The target was the spliceosomal protein DIB1: MSYFLPHLTNGWQVDQAILSEEDRVVVIRFGHDWDPTCMKMDETLYGIAEKVKNFAVDITEVPDFNKMYELYDPCTVMFFFRNKHIMIDLGTGNNNKINWALEDKQELIDIIETVYRGARKGRGLVVSPKDYSTKYKY

The starting antibody Fv, numbered sequentially along its heavy (H:) and light (L:) chains, was: VH: QVQLKQSGPGLVAPSQSLSITCTVSGFSHGLISVSWVRQPPGKGLEWLGVILLFGSTGYNSALKSRLTISKDNSKSQVFLKMNSLQSEDTARYYCASIRIGIGAMEYWGQGTSVTVSA VL: DVLMTQSPLSLPVSLGDQASISCRSSQSLLNFLGIENLEWYLQKPGQSPKLLIYKVSNRASGVPNRFSGSGSGTDFTLKISRVEAEDLGVYYCFQSSHEVFTFGGGTKLEIK

Modelled complex:
């Protein structure tokens, strides 16, 4: 299951993966391949791989980001464009990441398209086309 | 246009520390990844270290114990600190930034000439 | 660390000649993405280094097509089809495929 996404195994590989894309959103799933939430999210990310560059990072193997981005959830998805981490207002109160499994491919596509359009205009924060405040707020 | 401007002292006493600031301008705000390179007089280029987009660092193996690279992304500044300087550390010190899309050091500072003498 | 060995160390040429510079790495430069991060830089006297070639064979912006890079694995070559006076200086290969990035020792291109 977890073998669907290419793995980044150190902080330097994460840098190269992000910097190798000039005009495409880079989506990174942080967590563990064996975690059930990560497995669900990876399946969705794999289903859209032709539209974006998707990568998996094991947060024990690559701890470089854990303190900075508070990667304490079982599954965390973040978006990058060029040299920027792109935030998205999902209504959950956490604009930095998605820390649940999005199982609907079209919902994830819509989010990524919104990130892309905003990031190309120089935005560091975009607003999700769908409000997740009532379903996933903790 | 992207420019890297370096500041720091040119003359350093033996056993003292070197501090150089590299300021990146003409680039949209965001995370920066910068390498440091030095060149002793009449010699080749020597890679010193890198600070990555997210703050992780890598260093030249021979110099690791004496080097610290840090940054302030909000000011687009990267800092090189080198301790316990000796005459062999006399060199021109450069910062260089990676161009997005190509992943190579396209943008170079003007260099800082550092002389270690009493 | 990956050792980068350049040859020759000095390359005297006449203007208009073809020049060829070799760079050999102590291990393969193929990274996890299947890309070889092998770069060539030119440093003219009194100037900062200038990027010429990235990822083995791609010319950086503004670099004339008389410069070409080739090679794979551990063996890489920079060629200049017709040397001009502005091409004189020291050429360095550089790898950023493996942590602890390393330069070659340099090759001085100079007039005979």

All structures and changes in binding were computed predictions, not laboratory measurements.

With H:Ile100Val + L:Glu36Tyr in place, the starting design was predicted to be outperformed as a DIB1 binder. In CDR-H3, isoleucine had rested against Arg82 and Asn83 (target residues carry no prefix), whereas the shorter valine lay against Leu19 and Arg82. H:Val50 also gained contact with Trp12. Neither residue at L:36 touched the target steadily, and the two mutations' contributions could not be separated. This variant became the incumbent, the design on which further mutations were made.

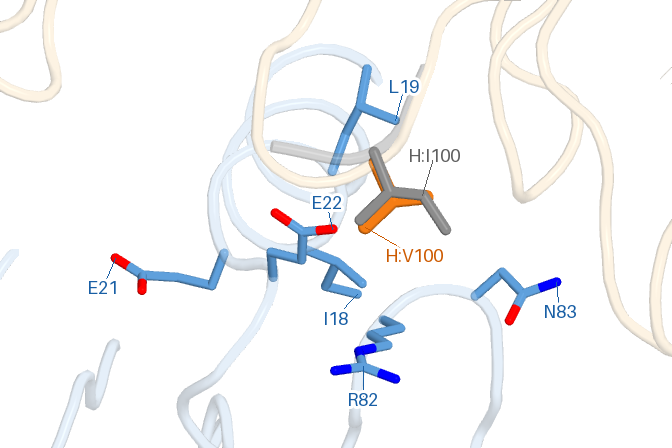
H:Ile100Val near Leu19, Arg82 and Asn83, with the old side chain gray, the new one orange and target residues blue. Each close-up shows one of several predicted models, with close polar atoms joined by dashes; only those that persist from model to model count as bonds in the text.

For H:Ser33Ala + H:Leu53Gly + H:Val100Ile, predicted binding went up sharply. The restored isoleucine kept Leu19 and Arg82 while reaching Glu22 and Asn83, and H:33 still only grazed Leu19. In CDR-H2, glycine gave up leucine's packing against Ile18, Leu19 and Asn83 but retained the backbone hydrogen bond to Asp15. Neighboring H:Phe54 now reached Asn83 and Lys84, suggesting that removing the leucine let the ring settle against this target loop. All three mutations were carried forward.

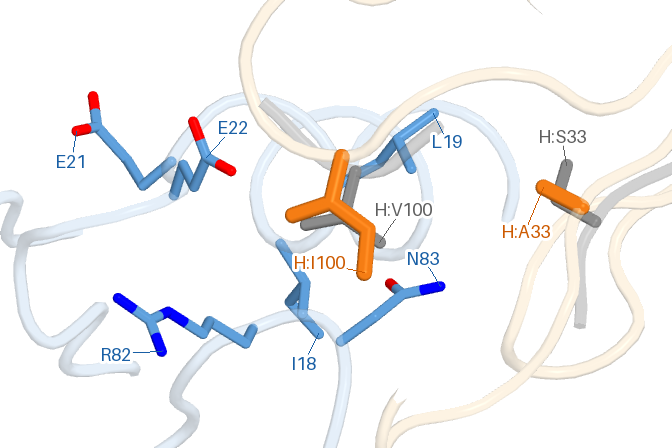
H:Val100Ile and H:Ser33Ala with Leu19, Glu22, Arg82 and Asn83.

Relative to the incumbent, H:Leu31Ala + H:Leu52Gly + H:Gly53Ser was predicted to strongly disfavor complex formation. H:31, in CDR-H1, lost its backbone hydrogen bonds to Asn83, and glycine could not replace the packing of H:Leu52 against Trp12, Asp15 and Gln16. The new serine bonded to Asn83, but H:Gly55 lost its bond to Asp15. Trimming the leucines probably loosened both loops.

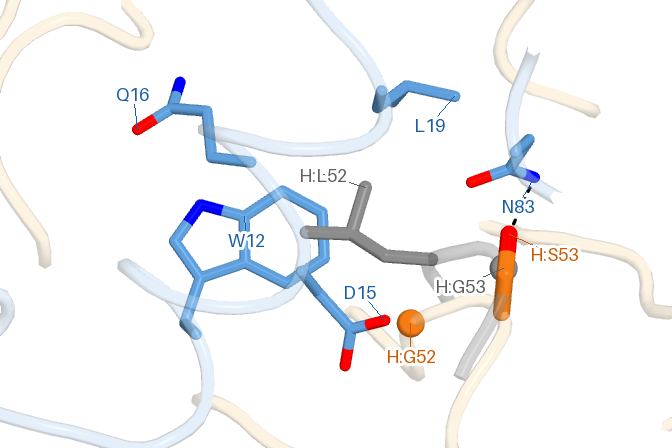
H:Leu52Gly and H:Gly53Ser with Trp12, Asp15, Gln16 and Asn83.

Had L:Phe32Ser + L:Glu99Tyr gone ahead, it would have displaced a far better predicted binder. L:Phe32 in CDR-L1 had covered Leu8, Gln13 and Gln16, and L:Glu99 in CDR-L3 had leaned on Trp12. The variant could not be placed reliably on the target, so its contacts were unknown. Exchanging a broad aromatic face for a small polar group was one plausible cost.

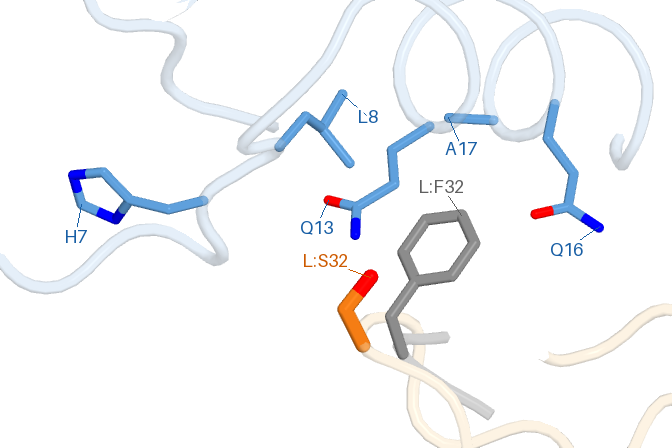
L:Phe32Ser beside Leu8, Gln13 and Gln16.

With H:Gly30Arg + H:Ser56Leu, modelled binding fell steeply. H:Gly30 had only skimmed Arg82, Asn83 and Lys84, but H:Ser56 had hydrogen-bonded to Asp15 and the Gly11 backbone while sitting against Trp12. No dependable complex emerged. Leucine is bulkier than serine and has no hydroxyl, so it may have been a poor match for this polar spot at the start of the target helix.

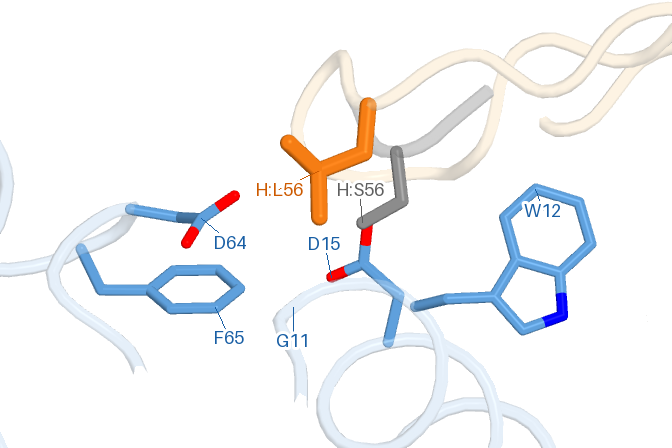
H:Ser56Leu with Gly11, Trp12 and Asp15.

Compared with the incumbent, H:His29Met + H:Gly55Gln made complex formation look much less favorable in the prediction. H:His29 had made only glancing contact with Arg82 and Gly122, while the H:Gly55 backbone had bonded to Asp15. The variant's binding mode was uncertain. Glycine permits turn geometries that other residues adopt poorly, so glutamine may have distorted CDR-H2.

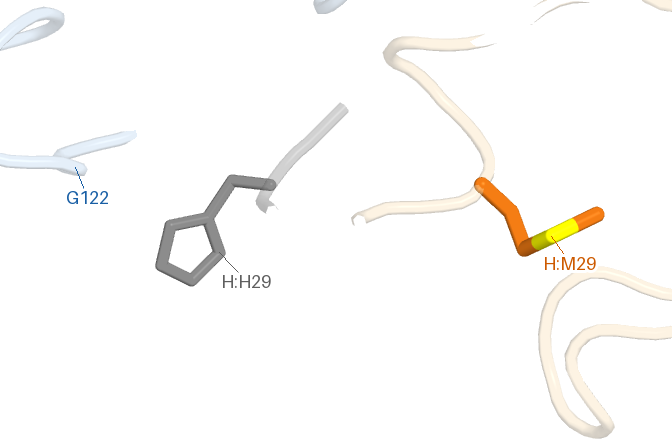
H:His29Met near Gly122, with the variant laid onto the earlier design's pose.

Adopting H:Gly101Leu + L:Glu99Val would have left the incumbent much the better binder, as modelled. H:Gly101 had formed a backbone-to-backbone hydrogen bond with Leu19, and L:Glu99 had contacted Trp12. Such a close main-chain approach may leave no room for leucine, although there was no trustworthy structure of the variant's complex to confirm this.

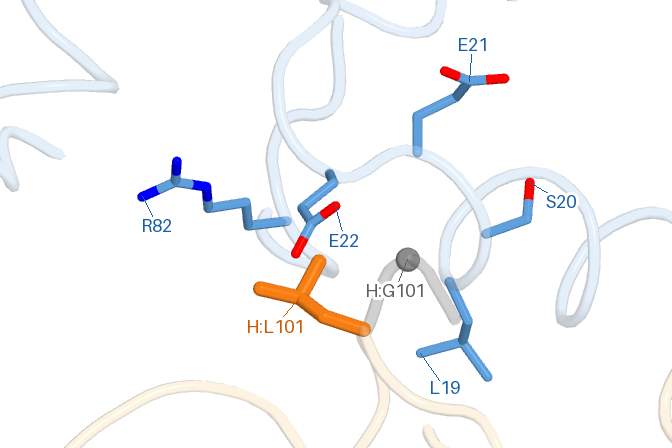
H:Gly101Leu beside Leu19, Ser20, Glu21 and Glu22.

For H:Gly30Gln + H:Phe54Tyr, computed binding dropped a long way. Tyrosine kept the ring's contacts with Asp15, Ile18, Phe65 and Phe80 and added a hydrogen bond to the His85 backbone, but no longer lay against Asn83 and Lys84. H:Gln30 found no stable partner, H:Leu31 lost its bonds to Asn83, and H:Ile98 left Leu19. The added bond apparently did not make up for this wider loosening.

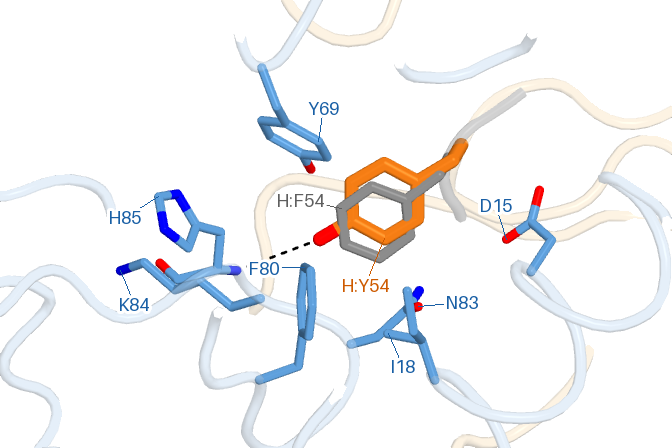
H:Phe54Tyr among Ile18, Phe80, Asn83, Lys84 and His85.

Against the incumbent, H:Ala33Val + H:Leu52Arg was expected to hinder complex formation severely. Valine only brushed Leu19 and Asn83. Arginine formed a salt bridge with Asp15 but gave up leucine's packing against Trp12 and Gln16. The bond from H:Gly53 to Asp15 disappeared, as did the main-chain pairing of H:Leu31 with Asn83. Since CDR-H2 already supplied Asp15 with hydrogen bonds, a charged partner may have disrupted more than it added.

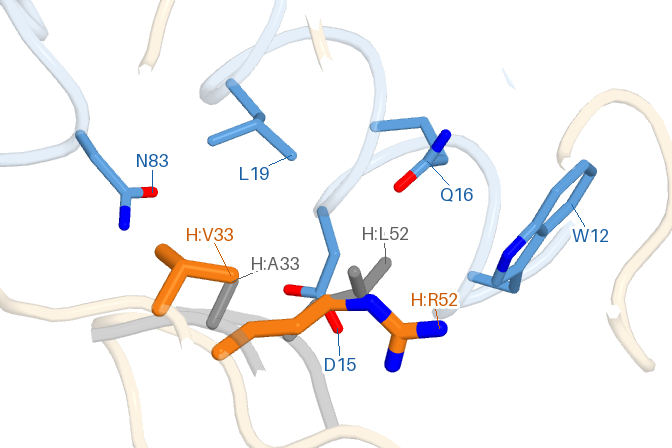
H:Leu52Arg and H:Ala33Val with Trp12, Asp15, Leu19 and Asn83.

Had H:Leu52Met + H:Gly53Lys + L:Leu33Asn been accepted, the incumbent would have been the stronger predicted binder by a wide margin. No convincing arrangement on the target was found. H:Leu52 had lain along Trp12, Asp15 and Gln16, H:Gly53 had bonded to Asp15, and L:Leu33 had covered Ala17 and Phe55. Lysine may have crowded CDR-H2, while polar asparagine was probably less suited to the hydrophobic patch under CDR-L1.

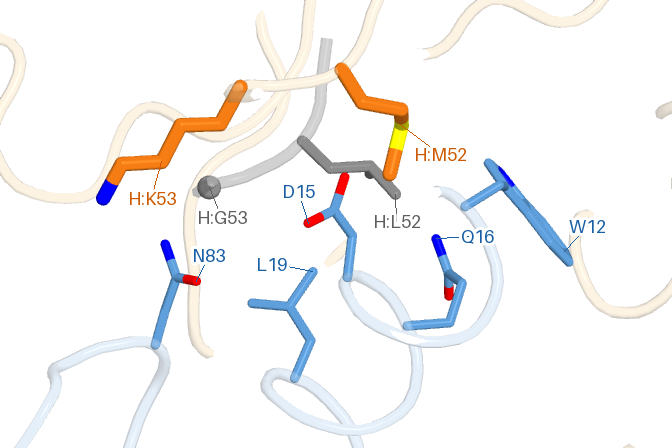
H:Leu52Met and H:Gly53Lys near Trp12, Asp15, Leu19 and Asn83.

With H:Leu52Asn + L:Leu33Val, predicted binding went down heavily. The same two leucines were replaced, this time with H:Gly53 intact, and again the complex was too uncertain to interpret. Asparagine offers less nonpolar surface to Trp12, and valine may have been too short to span Ala17 and Phe55. Either could have caused the loss.

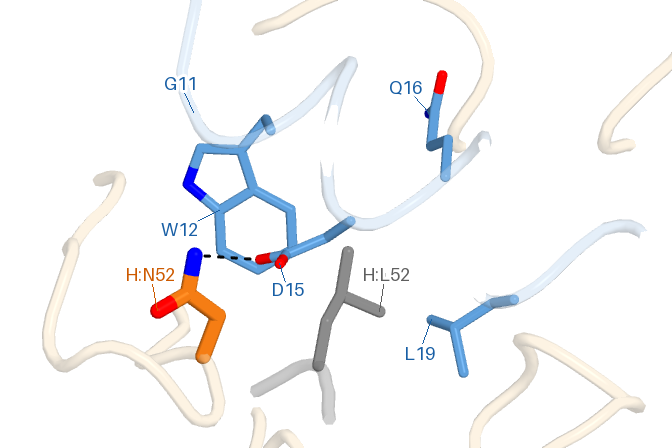
H:Leu52Asn beside Trp12, Asp15 and Gln16.

Relative to the incumbent, H:Phe54Tyr + H:Ile100Leu was computed to disfavor complex formation. Tyrosine again bonded to the His85 backbone and lost Asn83 and Lys84, here along with Phe80. Leucine kept Leu19, Glu22 and Arg82 but not Asn83. H:His29 gained a backbone bond to Asn83 as H:Leu31 lost its main-chain pairing there. Both H:Tyr54 variants thus disturbed the contacts around Asn83, hinting that the hydroxyl shifted the ring unfavorably.

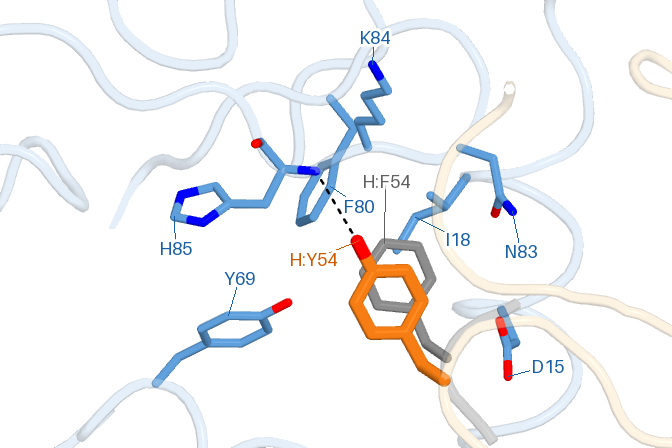
H:Phe54Tyr with Asp15, Ile18, Phe80 and His85.

Once H:His29Tyr + L:Phe101Tyr was introduced, the incumbent was outperformed in predicted binding. Where histidine had hardly reached the target, H:Tyr29 nestled among Phe81, Arg82, Lys84, Ile86, Ala119 and Gly122 and hydrogen-bonded to the backbones of Ala119 and Arg123. L:Tyr101 kept its packing against Trp12 and added a hydrogen bond to it. L:Phe32 also reached Trp12, though H:Val50 and H:Ser56 withdrew from it and H:Phe54 left Phe65. Both sites seemed to suit a ring with a polar tip, but neither mutation was tested alone. The pair was carried forward.

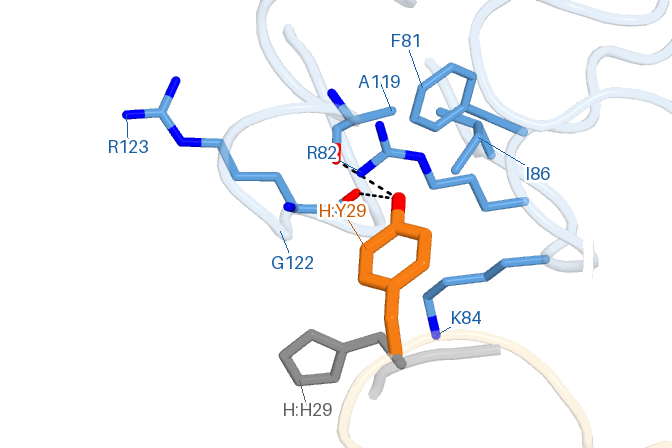
H:His29Tyr among Phe81, Lys84, Ile86, Ala119 and Arg123.

For H:Leu31Thr + H:Gly53Gln + L:Ser96Ile, expected binding sank far below that of the new incumbent. Glutamine hydrogen-bonded to Asn83 and the Asp15 backbone, but the bond from its own backbone to Asp15 was gone, and threonine lost the H:31 backbone bonds to Asn83. L:96 remained at the fringe of Trp12. H:Tyr29 lost its packing with Phe81, Lys84 and Ala119, suggesting that CDR-H1 had been pulled out of position.

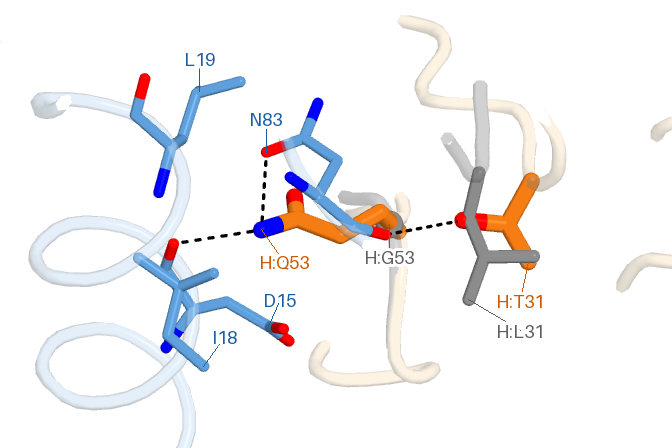
H:Gly53Gln and H:Leu31Thr with Asp15, Ile18, Leu19 and Asn83.

Set beside the incumbent, H:Gly30Asn + L:Ser97Phe was predicted to make complex formation far less favorable. Neither position had much direct contact before or after: H:30 lost its faint touch on Arg82, Asn83 and Lys84, and L:97 still only grazed Trp12. H:Ile100 regained Glu22, yet H:Tyr29 again came away from Phe81, Lys84 and Ala119. The glycine may have mattered through the loop shape it allowed.

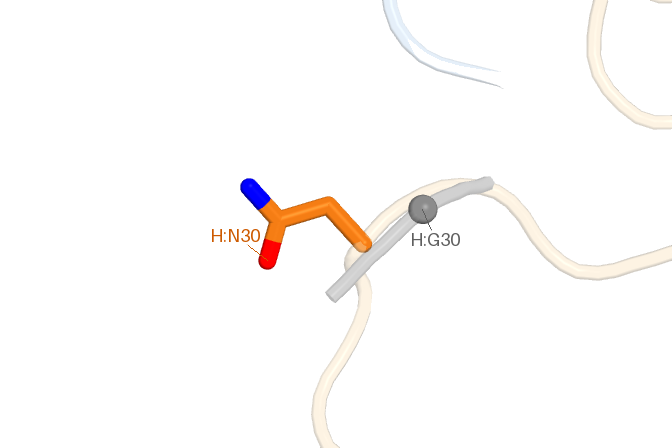
H:Gly30Asn, with the old binder laid onto the new pose and no target residue close enough to draw.

Had H:Gly30Arg + H:Leu31Phe + L:Ser96Asp gone ahead, the incumbent would still have been the better predicted binder. Arginine made no lasting contact, and aspartate only skirted Trp12 and Gln16. Phenylalanine lay against Lys84 and kept a backbone bond to Asn83, though not the main-chain pairing. H:Tyr29 lost the same packing as before, again consistent with a reshaped CDR-H1.

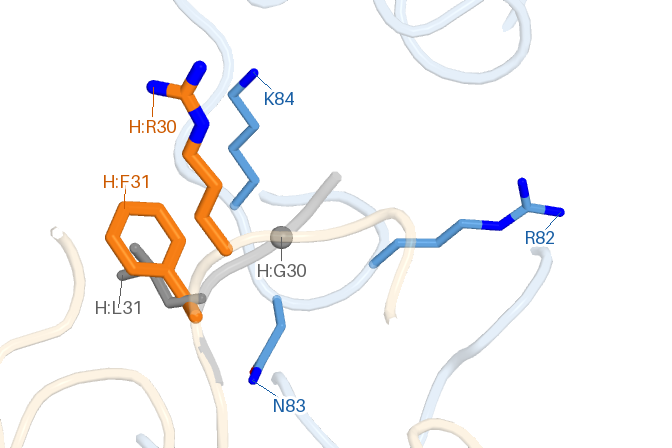
H:Leu31Phe and H:Gly30Arg beside Arg82, Asn83 and Lys84.

The best design overall carried H:His29Tyr + H:Ser33Ala + H:Leu53Gly + L:Glu36Tyr + L:Phe101Tyr. It had a confidently modelled interface and was predicted to bind far better than the start. Its sequence was: VH: QVQLKQSGPGLVAPSQSLSITCTVSGFSYGLIAVSWVRQPPGKGLEWLGVILGFGSTGYNSALKSRLTISKDNSKSQVFLKMNSLQSEDTARYYCASIRIGIGAMEYWGQGTSVTVSA VL: DVLMTQSPLSLPVSLGDQASISCRSSQSLLNFLGIYNLEWYLQKPGQSPKLLIYKVSNRASGVPNRFSGSGSGTDFTLKISRVEAEDLGVYYCFQSSHEVYTFGGGTKLEIK

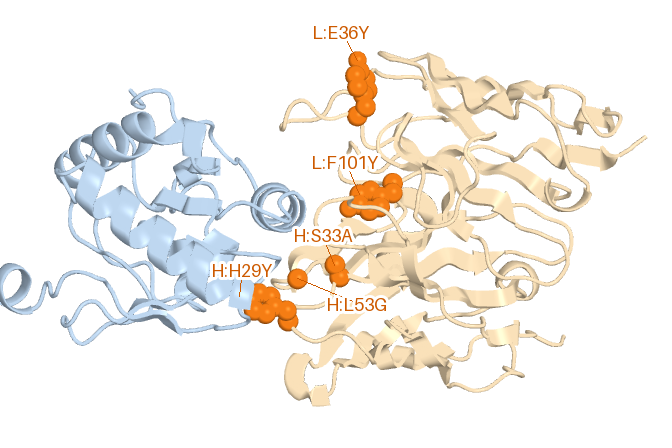
The whole final complex, with the target pale blue, the binder pale orange and side chains that differ from the start as orange spheres.

The predictions favored a binder that held both the target helix from Gly11 to Ser20 and the loop around Asn83. On the helix, Asp15 took backbone hydrogen bonds from H:Gly53 through H:Ser56, with glycine preferred at H:53 and H:55 and a small hydroxyl side chain at H:56. Trp12 was surrounded by aliphatic H:Leu52, aromatic L:Phe32 and L:Tyr101, and L:Glu99, while L:Leu33 covered Ala17 and Phe55. Leu19 met H:Ile98, H:Ile100 and the H:Gly101 backbone, and H:Arg99 formed a salt bridge with nearby Glu22. Toward the loop, the favored arrangement was phenylalanine at H:54, the H:Leu31 backbone paired with Asn83, and glycine at H:30 next to a tyrosine at H:29 that reached Ala119 and Arg123.

The predictions argued against adding side chains at the interface glycines, shrinking the hydrophobic contacts at H:52, L:32 and L:33 or making them polar, and gaining a hydrogen bond or salt bridge at the expense of existing backbone bonds. Because every variant combined mutations, these preferences for individual positions remained inferences.